Our target is an HTH LysR-type domain-containing protein, and the sequence we use may cover just one domain of it. The site is a mostly helical surface, with a few loop residues, where hydrophobic side chains lie among small polar and acidic ones.

Here is the target: MDTALLRHYVVVATELHLGRAAASLGVPRATLRTSLADVQRAVGAVLLERDDDEITLTEAGTMFLATARSELAVIDAANAPPKPKAGGKAKASKGKGRAPKVKGQPLPYKKRQSR

And here is the starting design, a minibinder of 94 residues: SRRERILRLAAIMAFFLYQQGLISKESVALQIAEWLGGRPGISEEAAAELFVEAGDEFSRYAPALGERLRLSREELRRRFRDLWPDVRRALAAQ

Computed backbone of the complex, before any changes:
Amino acid sequence: MDTALLRHYVVVATELHLGRAAASLGVPRATLRTSLADVQRAVGAVLLERDDDEITLTEAGTMFLATARSELAVIDAANAPPKPKAGGKAKASKGKGRAPKVKGQPLPYKKRQSR
Amino acid sequence: SRRERILRLAAIMAFFLYQQGLISKESVALQIAEWLGGRPGISEEAAAELFVEAGDEFSRYAPALGERLRLSREELRRRFRDLWPDVRRALAAQ
Repeated sequence: MDTALLRHYVVVATELHLGRAAASLGVPRATLRTSLADVQRAVGAVLLERDDDEITLTEAGTMFLATARSELAVIDAANAPPKPKAGGKAKASKGKGRAPKVKGQPLPYKKRQSR
Repeated sequence: SRRERILRLAAIMAFFLYQQGLISKESVALQIAEWLGGRPGISEEAAAELFVEAGDEFSRYAPALGERLRLSREELRRRFRDLWPDVRRALAAQ
């Protein structure tokens, strides 16, 4: 799904107010209305109800919010610079940090970001 | 709990969207792992049965979306087995 649609959905679903979401994203309200219609068409479900600027998520909308956040996390991780494995972020809570495919911010290995 | 129920049903919605090519395989695996993370050491077979039961629940809960899913329990189990390597990796990364 288009990354912009995912970001628009997440901000609207978090703000629960169309005007605040538009201001936060720096886009016109009409742009958000179009994005929300496109998201709901792609999912094939009513995800939110709108009364003027007030937004309420349906239960499907709450489920899709989790999905949109997860997909954005994947997209953002794929576009981020690799970080060296320091162990600190996992805090040993997972036991098995990320596989270190990077070498402390070397310049060369990022050209294979797509998979 | 309400949180687990949301995670469970969201994982099935994510699977539906993945089958339509709308989200990545990695994203659906992360969502399934978020749901199953409360069961350390879960086997593939046990996880597959939970997934199939969640699919049945989703179809009863959201009939319009469940109708579009249209997979038998056996096909859901098969599709979950195809995802399991990614789910297991995501569970291990938690």

Nothing here is measured in a lab: every structure and every outcome is a computed prediction.

At the outset, the binder's first helix lies against the target's V43, A60, M63 and F64. The following loop and second helix meet the target from A66 to V74, and that loop also reaches its M1 and A42. The binder's first and third helices both contact the target's E59. Each round makes a substitution in the running best, which to begin with is the starting design.

## Round 1: R5V

With the running best as our reference, R5V is predicted to be equivalent. R5, in the binder's first helix, forms a salt bridge with the target's E59, while valine has no lasting contact with the target. That charge pair looks useful, but appears dispensable here. We keep arginine.

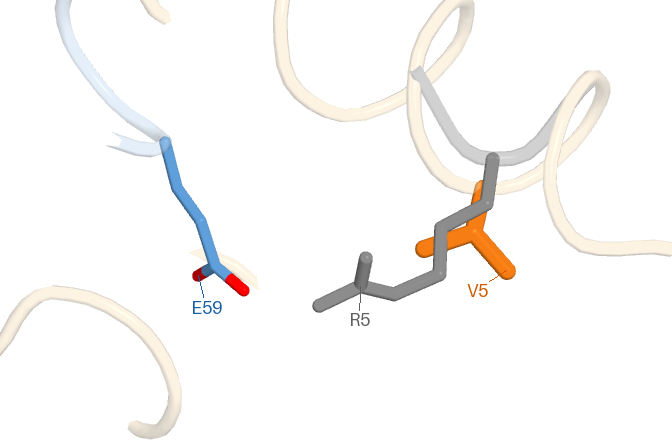
R5V beside the target's E59, with the old side chain gray, the new one orange and target residues blue, as in all the close-ups. In every panel, a dashed line is a polar contact in that particular model; the text follows the consensus of the predictions, so the two can differ.

## Round 2: L30E

L30E is expected to weaken the complex. Leucine, in the binder's second helix, only grazes the target's S70 and V74, and glutamate gains a hydrogen bond to S70. Why would that not help? Perhaps a negative charge close to the target's E71 costs more than the bond returns. Leucine stays.

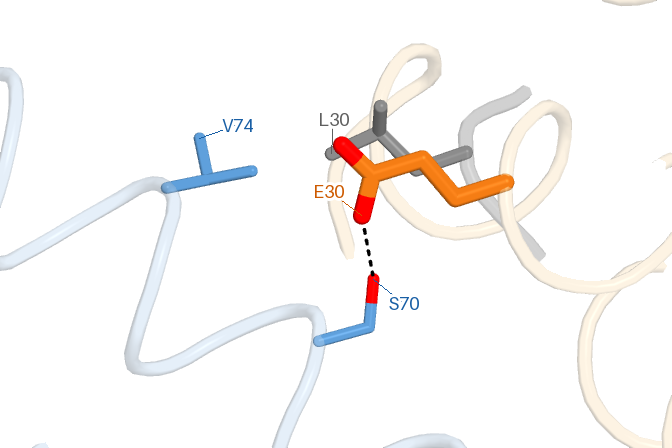
L30E with the target's S70 and V74.

## Round 3: A10K

Introducing A10K sharply lowers the binder's predicted affinity. The small alanine in helix 1 rests against the target's M63. Lysine reaches instead to the target's A66, T67 and S70, hydrogen bonding to the serine, and the binder shifts. New contacts appear elsewhere, but the binder's R5, M13 and I23 lose the target's E59, A60 and T67, respectively. The likely reading is that a long side chain cannot fit without displacing the binder, and we keep alanine.

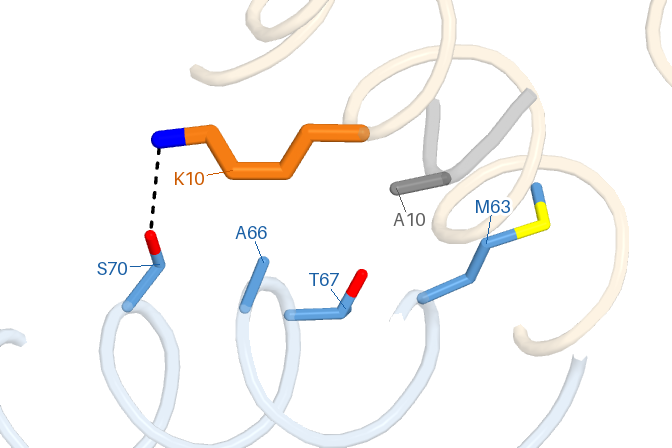
A10K with the target's M63, A66, T67 and S70.

## Round 4: L22F

Computed against the running best, L22F is negative for binding. This binder loop residue makes a backbone-to-backbone hydrogen bond with the target's M1 and leans on its A42. Phenylalanine preserves both and adds packing against M1, so the contacts do not explain the loss. We stay with leucine.

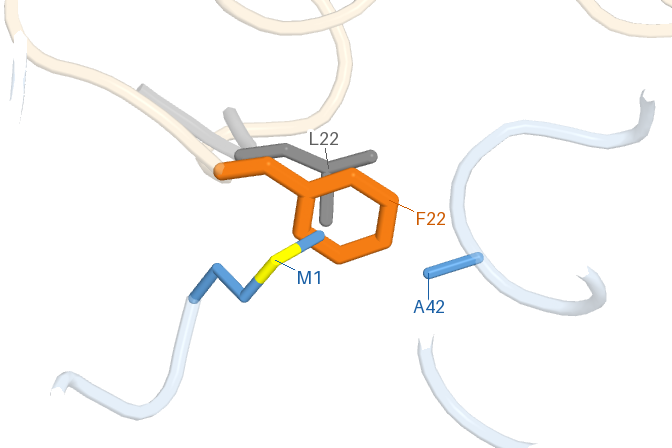
L22F beside the target's M1 and A42.

## Round 5: S27Y

The S27Y variant is predicted to bind far less avidly than the running best. Serine, in the binder's second helix, sits against the target's E71 and hydrogen bonds to that residue's backbone and to the neighbouring S70. With tyrosine, the binder cannot be placed reliably. Both side chains carry a hydroxyl, but tyrosine holds it beyond a ring for which there is probably no room. Serine stays.

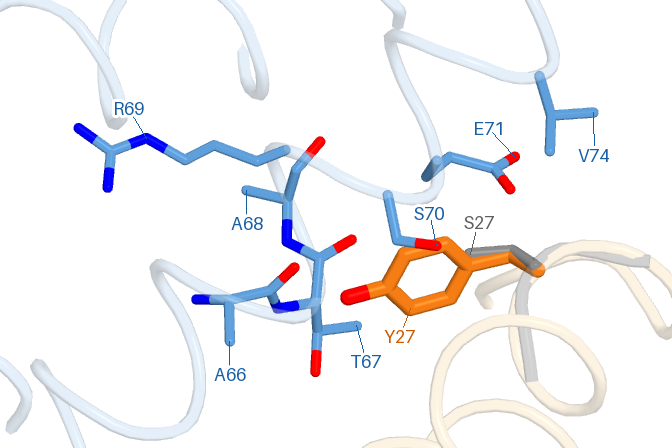
S27Y laid onto the earlier design's pose, with the target's A66, T67, A68, R69, S70, E71 and V74.

## Round 6: E26T

The modelled outcome of E26T is a complex of about the same stability. Glutamate in the binder's second helix lies against the target's V74, and so does threonine. This contact seems to need neither the charge nor the length of glutamate. The running best is unchanged.

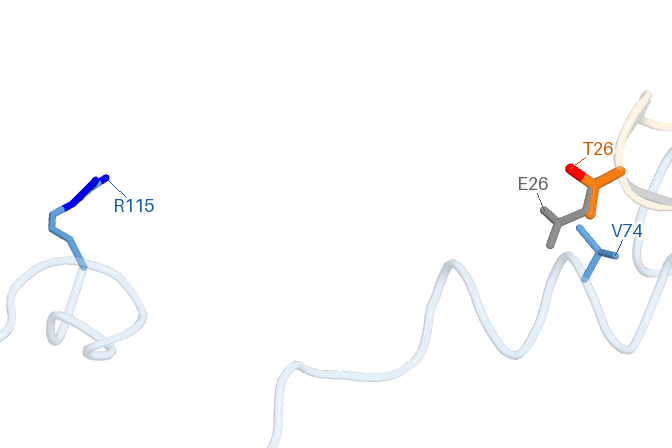
E26T with the target's V74 and R115.

## Round 7: L17E

Set against the running best, L17E is predicted to be far worse. Leucine in the binder's first helix nestles against the target's V43 and F64, and the glutamate variant has no dependable bound arrangement. Presumably the carboxylate would have to shed water to face hydrophobic side chains that offer nothing in exchange. We keep leucine.

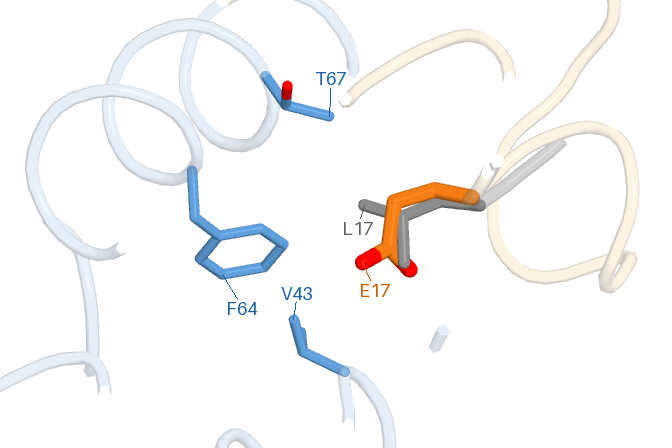
L17E laid onto the earlier design's pose, with the target's V43, F64 and T67.

## Round 8: L30Q

L30Q is expected to leave the strength of the complex about where it is. Glutamine replaces leucine's glancing contact with the target's S70 and V74 by a hydrogen bond to S70. Recall that glutamate, nearly the same shape, makes that bond too and fares worse. The comparison points to charge as glutamate's problem. We carry on with leucine.

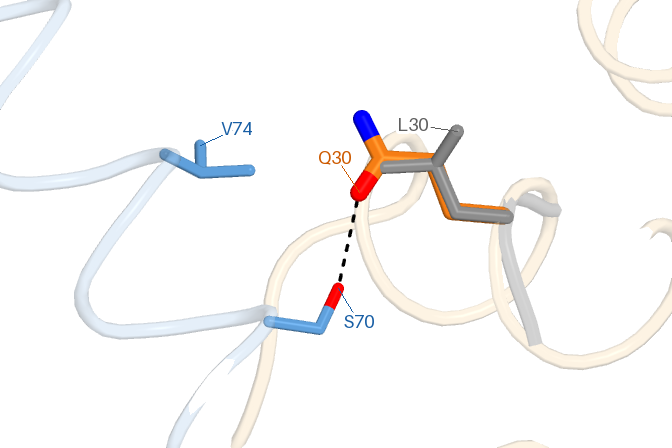
L30Q with the target's S70 and V74, the old binder laid onto the new pose.

## Round 9: Q31K

Putting Q31K into the binder greatly reduces its computed affinity. Glutamine in helix 2 fits against the target's A66, T67 and S70, hydrogen bonding to the side chain and backbone of T67. Lysine keeps the A66 contact but bonds to S70 instead. The binder shifts, and despite some new contacts its M13 leaves the target's F64. A longer, charged side chain seems hard to accommodate here, and glutamine stays.

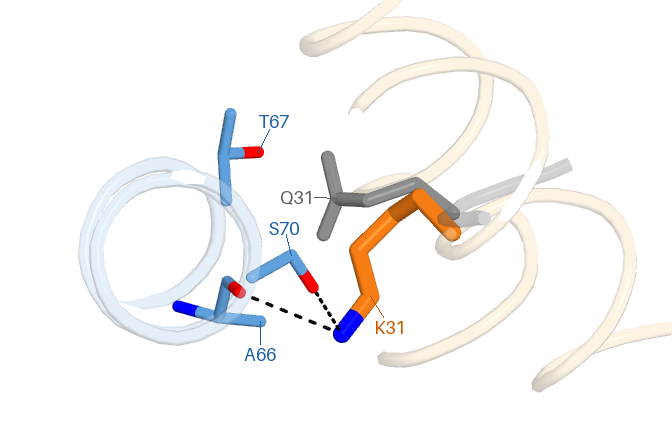
Q31K with the target's A66, T67 and S70.

## Round 10: Q20W

In the computed comparison with the running best, Q20W is flat for binding. Glutamine in the binder's first helix just brushes the target's A42, and tryptophan just brushes its V43. A large hydrophobic ring probably earns little unless it has a surface to settle against. We retain glutamine.

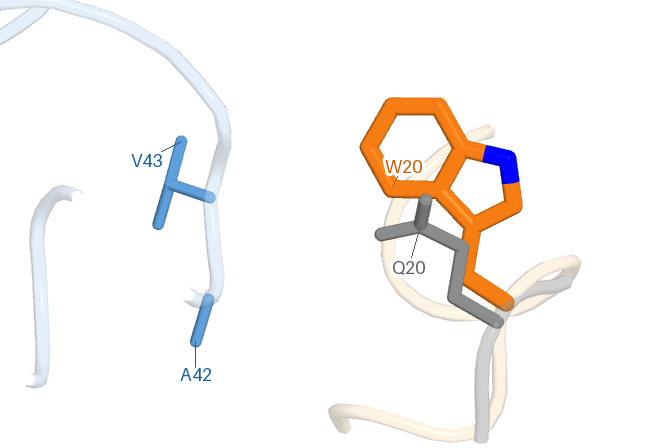
Q20W beside the target's A42 and V43.

## Round 11: A10L

The A10L variant is expected to bind much less avidly than the running best. Leucine keeps alanine's contact with the target's M63 and adds A66, while the binder's L17 gains the target's T67. But along helix 1, the binder's R5, L9 and M13 lose the target's E59, M63 and A60, respectively. Since both a charged and a hydrophobic replacement do badly, size is the likeliest cause. Alanine stays.

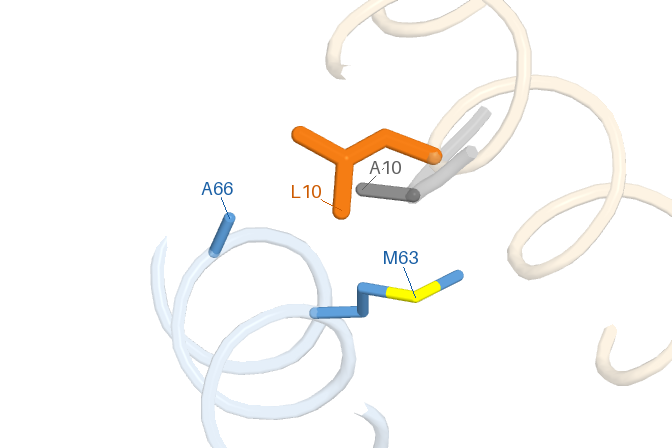
A10L with the target's M63 and A66.

## Round 12: Q31T

As modelled, Q31T leaves the complex about as stable as before. Threonine gives up glutamine's packing and its hydrogen bonds to the target's T67, bonding to S70 instead, and the binder's A14 now touches T67. Lysine makes a similar exchange of bonds and does far worse, which suggests that its length or charge is the trouble. The running best keeps glutamine.

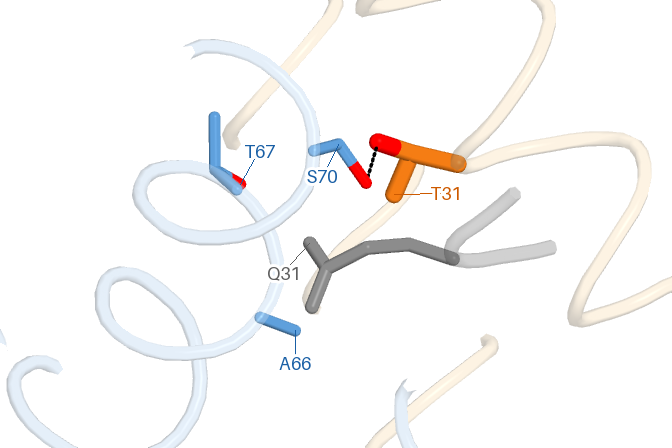
Q31T with the target's A66, T67 and S70.

## Round 13: L65V

L65V comes out equivalent to the running best in the prediction. Leucine in the binder's fourth helix skims the target's V43 and G44, and valine skims its G44 and A45. With such light contact either way, shortening the side chain apparently matters little. Leucine remains.

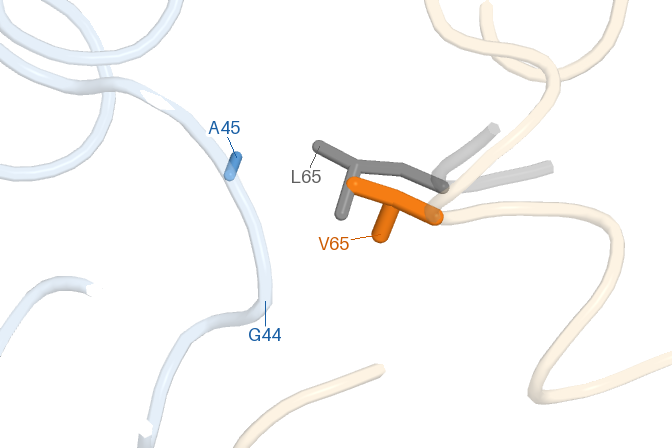
L65V with the target's G44 and A45, the old binder laid onto the new pose.

## Round 14: Y61R

Y61R is expected to strengthen the complex. Tyrosine in the binder's third helix lies against the target's E59 and M63 and hydrogen bonds to E59. Arginine keeps that packing and makes a salt bridge with E59, plausibly a better match for an acid than a neutral hydroxyl can offer.

Other contacts move too. The binder's F58 meets the target's M63, S27 gains a hydrogen bond to the target's E71, and A10 trades the target's M63 for a backbone hydrogen bond to its T67. The binder's R5 and L17 lose the target's E59 and V43, respectively. The new salt bridge may therefore be only part of the story. We carry Y61R forward.

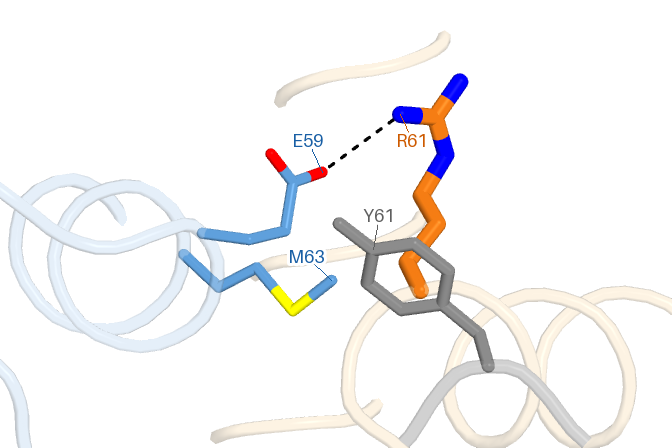
Y61R with the target's E59 and M63.

## Round 15: A62Y

Introducing A62Y raises the binder's predicted affinity. Alanine, in the loop after the binder's third helix, contacts only the target's M63. Tyrosine covers the target's A60 as well, and hydrogen bonds to its E59 and the backbone of A60. There seems to be room here for a ring, with polar partners within reach.

Meanwhile, the binder's R5 and A10 regain the target's E59 and M63, and M13 reaches the target's V43. The hydrogen bonds just gained by the binder's A10 and S27 disappear, as does a contact between its L65 and the target's A45. A62Y joins Y61R in the running best.

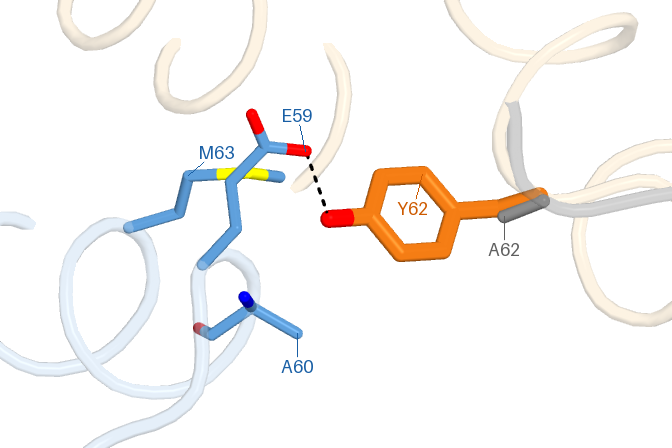
A62Y with the target's E59, A60 and M63, the old binder laid onto the new pose.

## Round 16: Q31Y

Computed against this running best, Q31Y is strongly negative for binding. Glutamine still sits against the target's A66, T67 and S70 and hydrogen bonds to T67, whereas the tyrosine variant gives no trustworthy placement. Taken with lysine and threonine, this suggests a space that accepts modest, neutral side chains and resists longer or bulkier ones. Glutamine stays.

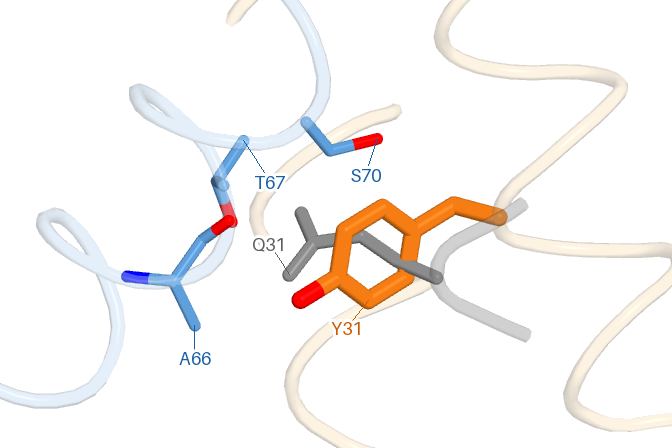
Q31Y with the target's A66, T67 and S70.

## Round 17: R68S

The R68S variant is predicted to bind about as well as the running best. Arginine in the binder's fourth helix makes only faint contact with the target's A42, V43 and G44, and serine makes none that persists. With no acidic partner among those residues, arginine probably contributes little. We leave it in place.

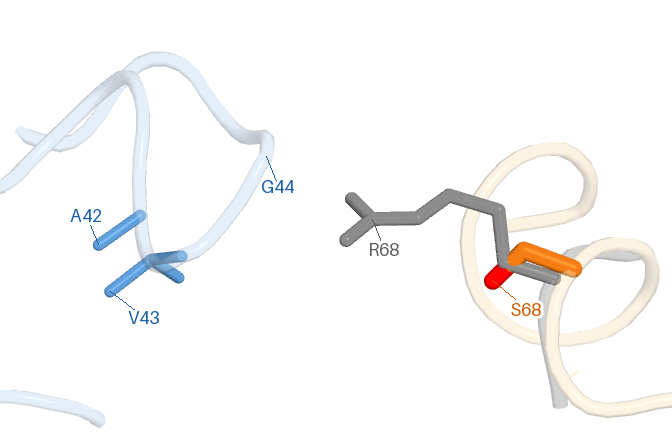
R68S beside the target's A42, V43 and G44.

## Round 18: L9N

The predicted outcome of L9N is a less stable complex. Both side chains, in the binder's first helix, touch the target's M63, but a polar amide is probably a poorer partner for methionine. The binder's Y62 also loses its packing and hydrogen bond with the target's A60, although L65 gains the target's A45. We keep leucine.

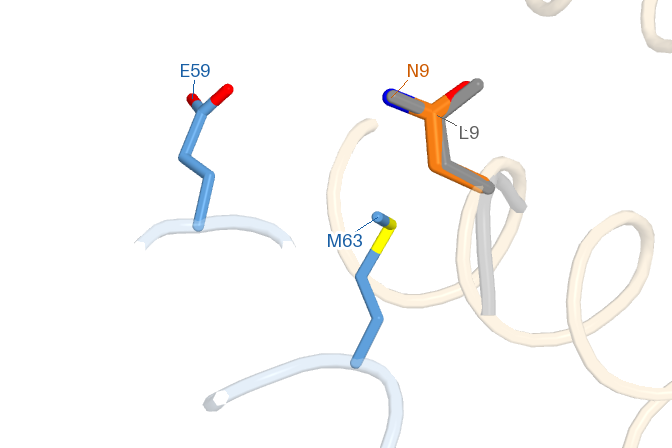
L9N with the target's E59 and M63.

## What this target wants

The best design overall is Y61R/A62Y, which ranks far above the start in predicted binding and has a confidently modelled interface.

Here is its sequence: SRRERILRLAAIMAFFLYQQGLISKESVALQIAEWLGGRPGISEEAAAELFVEAGDEFSRRYPALGERLRLSREELRRRFRDLWPDVRRALAAQ

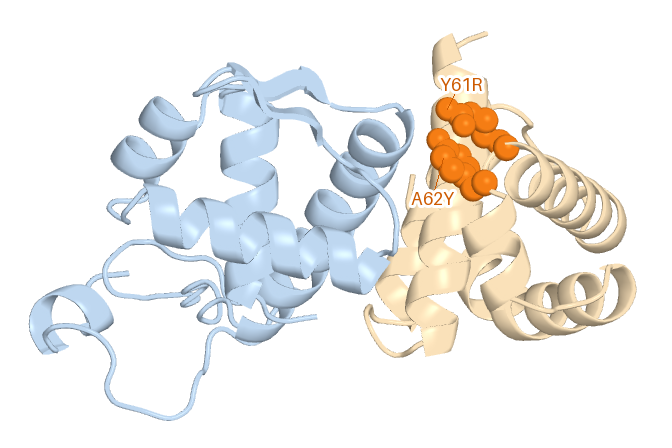
The whole final complex, with the target pale blue, the binder pale orange and the side chains that differ from the start as orange spheres.

So what do the predictions favor? First, a hydrophobic face on the binder's first helix, with L9, M13 and L17 covering the target's V43, A60, M63 and F64. Asparagine at binder position 9 is costly, and glutamate at 17 much more so.

Second, they favor restraint in size where the chains come close: alanine at binder position 10, serine at 27 to bond with the target's S70 and E71, and a neutral glutamine or threonine at 31. In the binder's loop, leucine is preferred to phenylalanine at 22, and in helix 2 an acid is best avoided at 30. Binder positions 5, 20, 26, 65 and 68 tolerate the substitutions tried.

Finally, they favor engaging the target's E59, A60 and M63, with arginine at binder position 61 for a salt bridge and tyrosine at 62 for packing and hydrogen bonds. Added bulk is predicted to pay at 62, while at 10, 27 and 31 it is the thing to avoid.